Q: The target is a CS domain-containing protein from Plasmodiidae: MGDIYTKRHKYVNNGVVIYEWEQSIDEINIFINMNSRVVSKKDLDIDIKSKRIRIGLKGMESFLEGELSGLIDEGCSYWFIEDNNLHILLTKVRKAETWSSVFKGHKCINAIDEDNTKKKILLERFQNEYPTFDFSSAAFNGQVPDARTFMGGVKY

The starting minibinder is: SVMMLVELGEIMFQGYLKSEEGKKYNPKQQLEVFSNILYNFLLRFFSKKKVDEVVRIFRERNQ

Structure prediction before any mutation:
Amino acid sequence: MGDIYTKRHKYVNNGVVIYEWEQSIDEINIFINMNSRVVSKKDLDIDIKSKRIRIGLKGMESFLEGELSGLIDEGCSYWFIEDNNLHILLTKVRKAETWSSVFKGHKCINAIDEDNTKKKILLERFQNEYPTFDFSSAAFNGQVPDARTFMGGVKY
Amino acid sequence: SVMMLVELGEIMFQGYLKSEEGKKYNPKQQLEVFSNILYNFLLRFFSKKKVDEVVRIFRERNQ
Repeated sequence: MGDIYTKRHKYVNNGVVIYEWEQSIDEINIFINMNSRVVSKKDLDIDIKSKRIRIGLKGMESFLEGELSGLIDEGCSYWFIEDNNLHILLTKVRKAETWSSVFKGHKCINAIDEDNTKKKILLERFQNEYPTFDFSSAAFNGQVPDARTFMGGVKY
Repeated sequence: SVMMLVELGEIMFQGYLKSEEGKKYNPKQQLEVFSNILYNFLLRFFSKKKVDEVVRIFRERNQ
């Protein structure tokens, strides 16, 4: 869906990629490479709350925590680890809301990436509302309105 | 703005043209059927005057 607008964003601190992330109309997906640490599910201490998450190792200080940019449904959010890659899926409470960052205070995605993300999410809204249409190759020529509020807004 | 709505209508048209229903028709029929869909949809949210203008421009650009 709107593949030309799909991008996995990187959050970098002191030249090191801390996590990658992407978003859809209803989800935030966070990817953390744990290859410098050989860890299993049992070693992780992860707390997912409606507006805050904490990621760390059991018995140690967290290495990533903070207030999220938006509200999530903690009951529909989860994590798993596969091949030393930690994946966190956060389900958005406010569907079609575009997040500029995962955490408040983290550097926001640039204007081009934000615009492309808004286009992706608006196409996802159109595909949901017109399920028999095929938007897989659709492309916008200009800026787009907010996917959550445009034309009566989302119903979910 | 009017032109933002025209562009969004054109995106929806791209989606329609690839649908099974859209594929049933020749280009003239596709434009006529979809223009009617777009007109009725936009009337839910905008004045008749604005919708008339948007659909007129949409049709001119996609003939």

A: All structures and binding effects discussed here are predicted, not measured in a laboratory.

Q: What does Leu5Ile + Glu7Asp + Phe41Tyr do to the binder?

A: Computed binding goes up, making this mutant the reference, the design that later swaps build on. Tyr41 keeps phenylalanine's contact with target Met151, adds packing against Tyr130 and hydrogen-bonds to Glu129. Ile5 loses target Phe150, and Asp7 has no stable partner. Tyrosine plausibly helps, but its effect is not isolated.

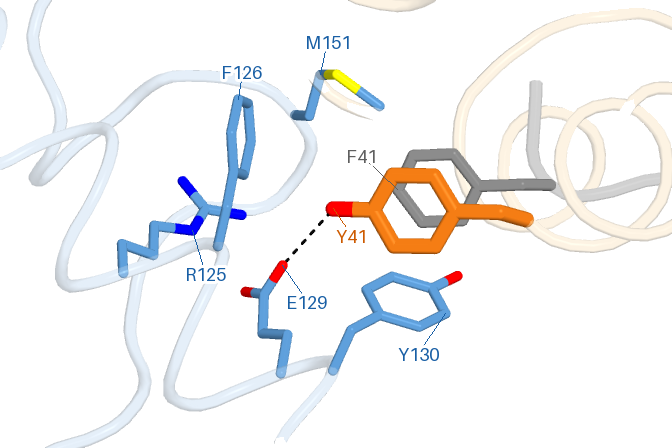
Phe41Tyr, with the old side chain gray, the new one orange, and target residues including Glu129, Tyr130 and Met151 blue. These views use one predicted model apiece and draw its polar contacts as dashes; the discussion ignores those that don't recur across predictions.

Q: What about Asn36Asp?

A: Predicted binding is essentially unchanged, so the reference stays. Neither residue at this helix 3 position holds a target contact, which probably explains why the added charge matters little.

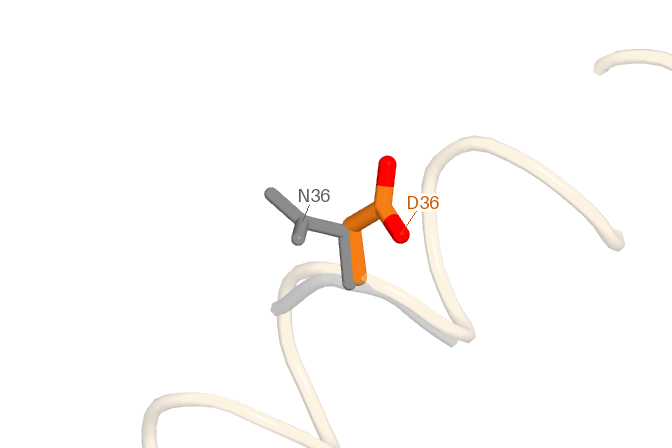
Asn36Asp, with no target residue near enough to draw.

Q: How does Ile11Phe fare?

A: The calculation has no clear preference, and Ile11 stays. From helix 1, isoleucine touches target Phe135 and Phe140, while the larger ring also reaches Leu123, Phe126, Ala138 and Ala139. Losses elsewhere, including the hydrogen bond from binder Tyr41 to target Glu129, may offset that packing.

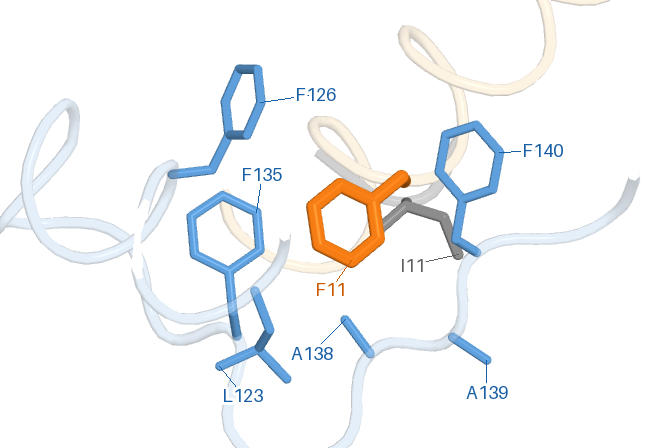
Ile11Phe among target Leu123, Phe126, Phe135 and Phe140.

Q: And Leu8Asp + Lys18Arg + Phe46Met?

A: Computed binding drops sharply, and the mutant is set aside. In the reference, Leu8 nestles among target Phe126, Phe140, Pro145 and Phe150, Lys18 meets target Asp134 and Ser137, and Phe46 touches target Met151. The mutant cannot be placed reliably, so its contacts are unknown. Burying a charged Asp8 among nonpolar rings is a likely cost, though the other swaps may contribute.

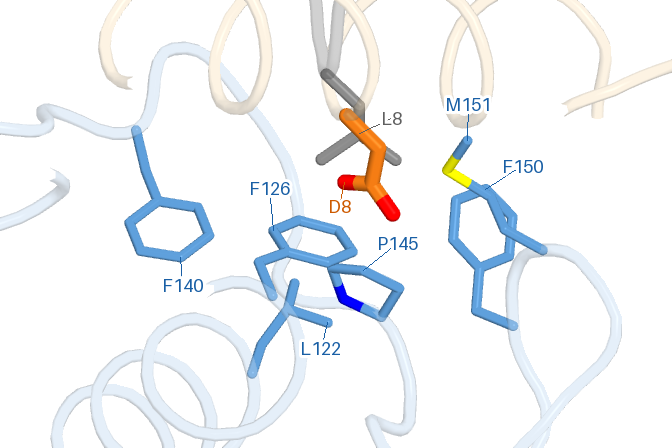
Leu8Asp beside target Phe126, Phe140, Pro145 and Phe150.

Q: What happens with Gln14Tyr + Tyr41Asn + Phe46Met?

A: The modelled interface deteriorates, so the reference holds. Tyr14 loses glutamine's hydrogen bond to the target's Ala139 backbone. The small, polar Asn41 hydrogen-bonds to target Tyr130 but gives up the ring's packing and its bond to Glu129. Met46, in a loop, loses target Met151. Any of these losses could matter.

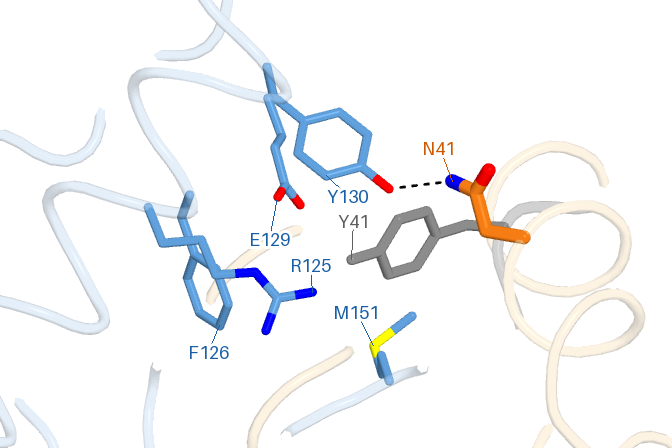
Tyr41Asn near target Glu129, Tyr130 and Met151.

Q: What does Tyr41Ile do alone?

A: Computed binding stays about level, and Tyr41 is retained. Isoleucine rests against target Tyr130 but loses Glu129 and Met151, while binder Leu8 picks up target Met151 amid other contact shifts. This suggests that neither a ring nor a hydrogen bond is essential at position 41.

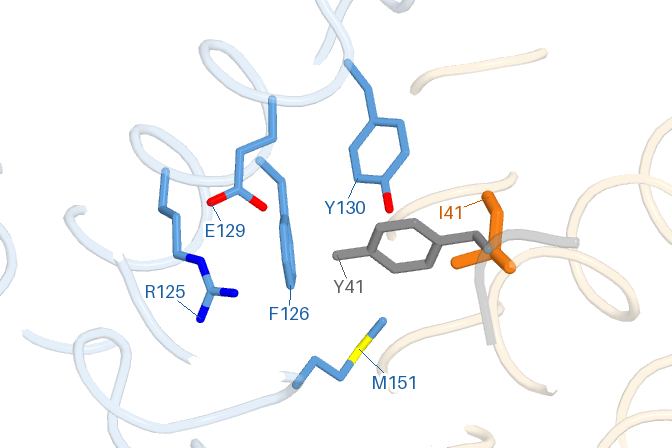
Tyr41Ile alongside target Glu129, Tyr130 and Met151.

Q: And Met12Thr?

A: It is predicted to weaken binding greatly and is dropped. Met12 extends from helix 1 to target Phe126 and Tyr130, whereas the mutant has no dependable docking arrangement. A long, flexible side chain probably fits these rings better than short, polar threonine, whose branching near the backbone also suits helices poorly.

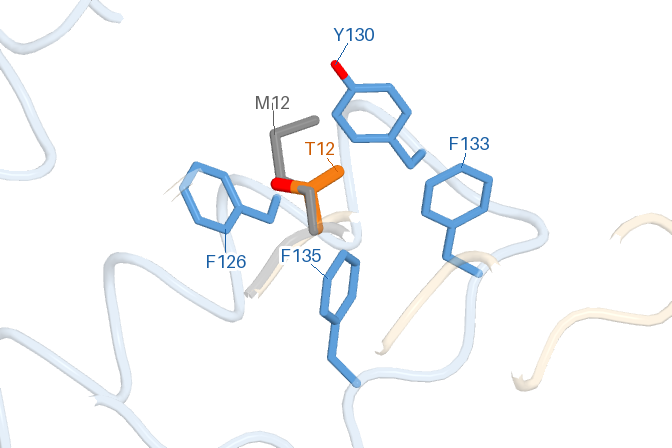
Met12Thr with target Phe126, Tyr130, Phe133 and Phe135.

Q: What comes of Phe45Val?

A: The modelled interface improves, and this mutant becomes the reference. Phe45, on helix 3, lies against target Met151 and Gly152, while valine keeps only Met151. A smaller hydrophobic group may fit more easily, but the contacts do not explain the gain.

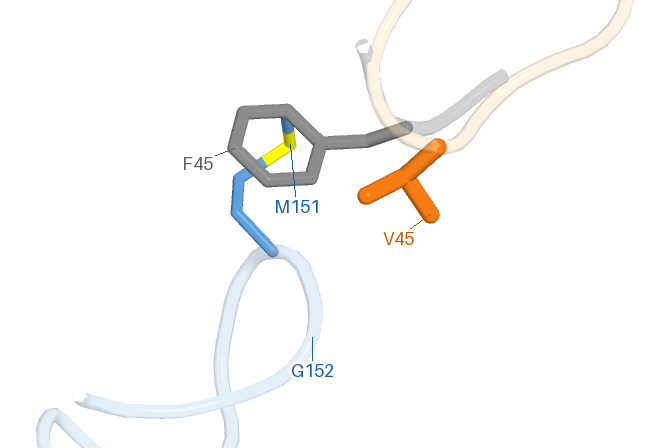
Phe45Val beside target Met151 and Gly152.

Q: How about Met4Leu + Leu8Val + Glu10Asp?

A: The calculation favors it, and all three swaps enter the reference. Leu4 keeps target Pro145 and adds Val144. Val8 trades target Phe140 for Phe126 while retaining Pro145 and Phe150. Position 10 has no lasting contact either way. Elsewhere, binder Gln14 engages target Ala138 and the Ala139 backbone, while Lys18 loses its hydrogen bond to target Ser137. Helix 1 may sit better on this nonpolar patch, though no single swap can be credited.

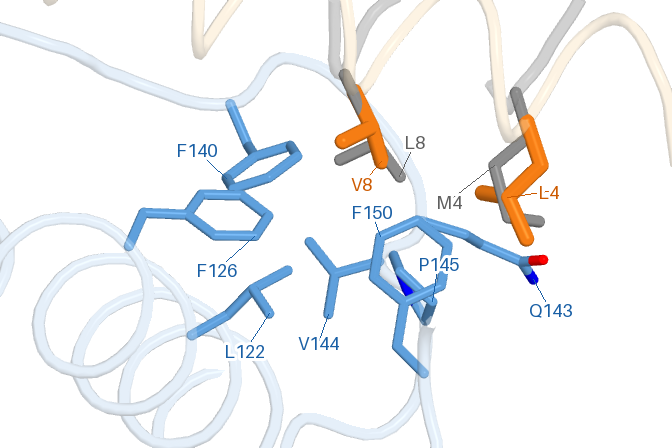
Met4Leu + Leu8Val near target Phe126, Val144, Pro145 and Phe150.

Q: What is the result of Val8Leu + Met12Ile + Val45Phe?

A: Computed binding falls steeply, leaving the reference in place. Leu8 has the same partners as valine, Ile12 adds target Phe133 to Phe126 and Tyr130, and Phe45 regains target Gly152. Binder Leu4 and Ile11 lose target Val144 and Ala139, respectively. These contacts hardly explain so large a fall. Two swaps undo changes from favored mutants, and branching at position 12 may add a penalty.

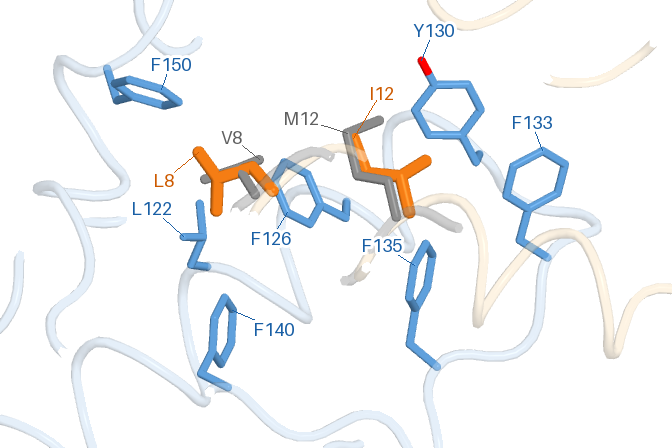
Val8Leu + Met12Ile among target Phe126, Tyr130, Phe133 and Phe150.

Q: And Leu4Pro + Gln14Met + Tyr41Arg?

A: This mutant is disfavored by the calculation and is not kept. Pro4 loses target Val144 and Pro145 and may disturb helix 1. Met14 cannot make glutamine's hydrogen bond to target Ala139. Arg41 forms a salt bridge with target Glu129 and a hydrogen bond to the Met151 backbone, but loses Tyr130 and approaches the target's like-charged Arg125. The combined costs apparently outweigh the new bonds.

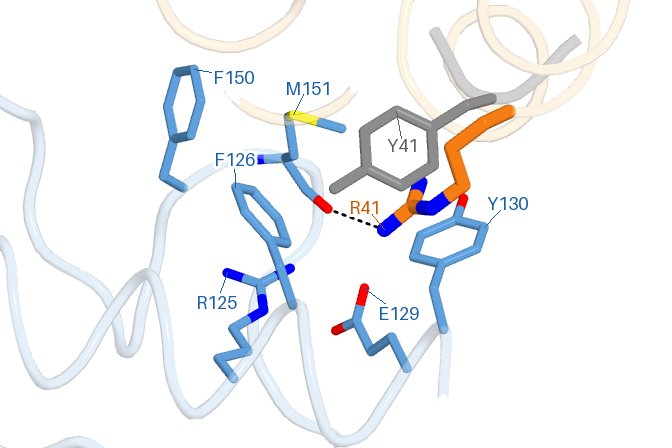
Tyr41Arg near target Arg125, Glu129, Tyr130 and Met151.

Q: What about Gly15Trp + Lys18Asp + Val45Ile?

A: The modelled interface deteriorates severely, with no trustworthy placement, so the reference stands. Gly15 on helix 1 makes a backbone-to-backbone hydrogen bond with target Asp134, a close approach that tryptophan could block. Asp18 would put a negative charge where lysine lies against that same aspartate. Ile45 seems a milder change beside target Met151, but the effects cannot be separated.

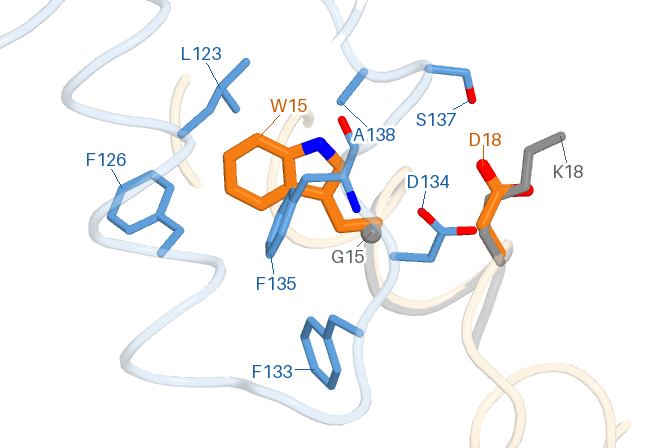
Gly15Trp + Lys18Asp laid onto the earlier design's pose, near target Phe133, Asp134, Phe135 and Ser137.

Q: What does Gly15Lys do by itself?

A: Computed binding goes far down, and glycine stays. No reliable complex emerges to show whether the backbone bond to target Asp134 survives. Since this swap stands alone, it supports the inference that position 15 has no room for a large side chain.

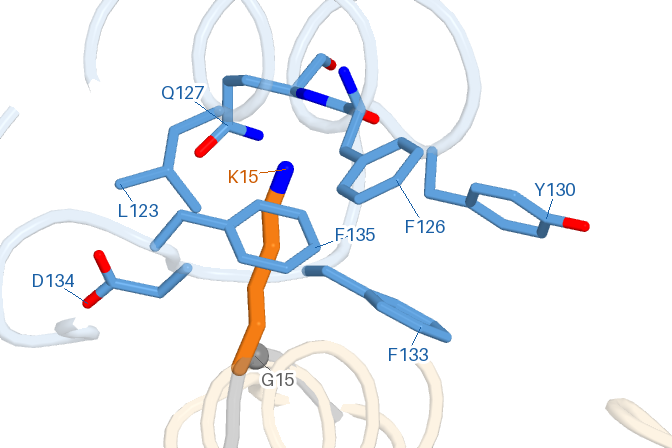
Gly15Lys laid onto the earlier design's pose, near target Phe126, Phe133, Asp134 and Phe135.

Q: And Tyr16Phe?

A: The modelled interface is about as good as before, and the reference keeps tyrosine. Either ring on helix 1 leans against target Phe133, so the hydroxyl appears dispensable.

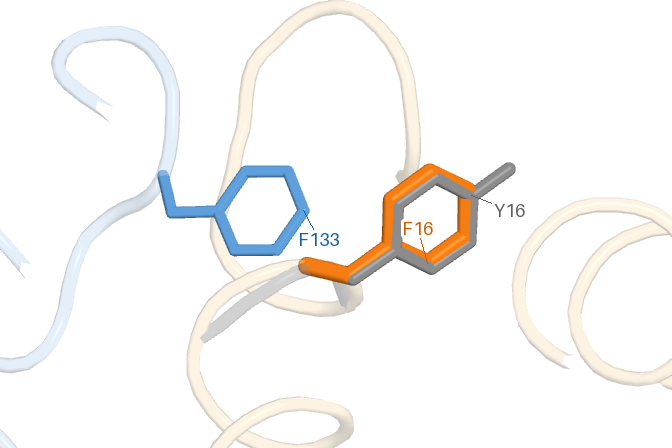
Tyr16Phe beside target Phe133.

Q: How does Gln14Leu + Ser19Thr + Val45Met turn out?

A: The calculation strongly disfavors it, and it is discarded. Leucine cannot supply Gln14's side-chain hydrogen bond to target Ala139. Thr19 adds bulk where the loop serine meets target Phe133, and Met45 lengthens the side chain facing target Met151. The mutant's placement is too uncertain to assign a cause.

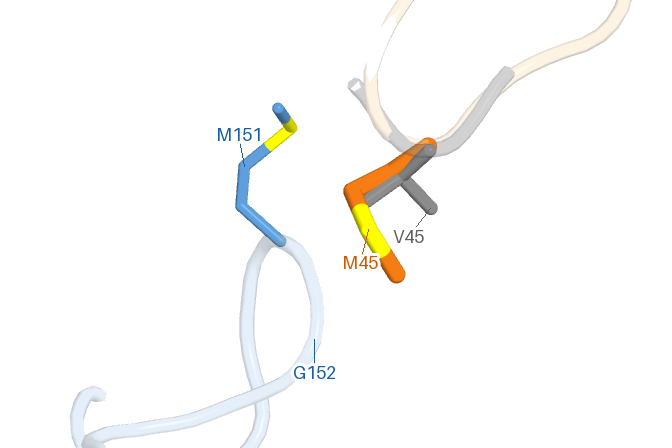
Val45Met next to target Met151 and Gly152.

Q: What happens with Met12Val + Ile37Ser + Arg44Gln?

A: It is predicted to weaken binding substantially and is not adopted. No convincing bound arrangement appears. In the reference, Ile37 and Arg44 only graze target Tyr130 and Met151, respectively, so suspicion falls on replacing Met12 with short, branched valine against target Phe126 and Tyr130. Ser37 could also destabilize helix 3.

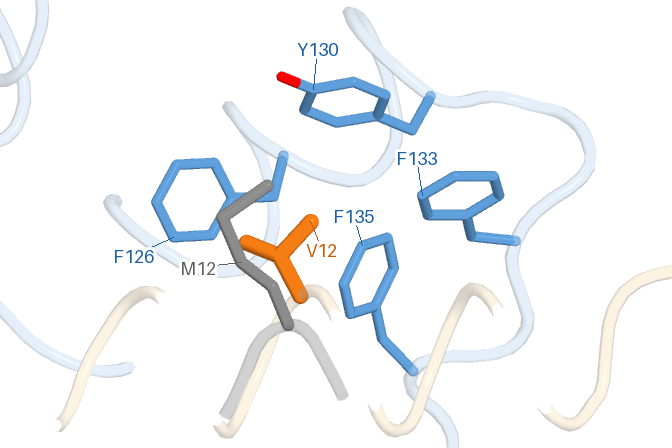
Met12Val among target Phe126, Tyr130, Phe133 and Phe135.

Q: Which design is best overall?

A: The reference carrying Met4Leu + Leu5Ile + Glu7Asp + Leu8Val + Glu10Asp + Phe41Tyr + Phe45Val. Its interface is confidently modelled, and its computed binding is far above that of the start.

Its sequence is: SVMLIVDVGDIMFQGYLKSEEGKKYNPKQQLEVFSNILYNYLLRVFSKKKVDEVVRIFRERNQ

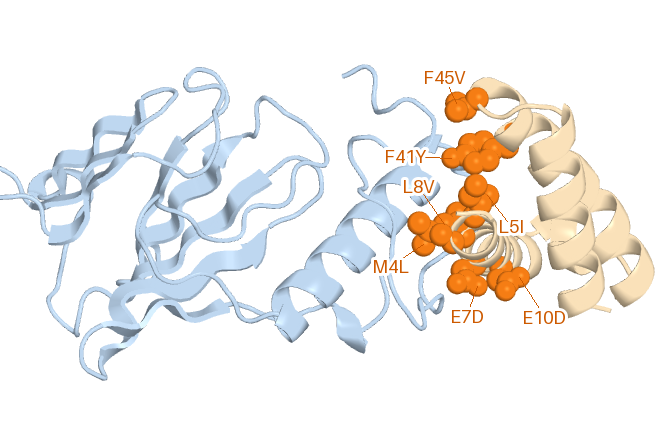
The final complex, with the target pale blue, the binder pale orange, and side chains that differ from the start as orange spheres.

Q: What does this target want from a binder?

A: The predictions favor a largely hydrophobic face on helix 1: Leu4 against target Val144 and Pro145, Val8 against target Phe126, Pro145 and Phe150, Ile11 or phenylalanine against target Phe140, and flexible Met12 against target Phe126 and Tyr130. Gln14 and Gly15 hydrogen-bond to the target backbone, and Lys18 lies along target Asp134.

Binder Ser19, Phe34 and an aromatic ring at 16 gather around target Phe133. Binder Tyr41, Leu42, Val45 and Phe46 surround target Met151, with valine preferred over phenylalanine at 45 and isoleucine tolerated at 41.

Single swaps argue most clearly against threonine at 12 and lysine at 15. Less directly, combined swaps caution against other branched residues at 12, bulk at 15, negative charge at 8 or 18, proline at 4 and losing Gln14. Extra contacts alone do not reliably raise predicted binding.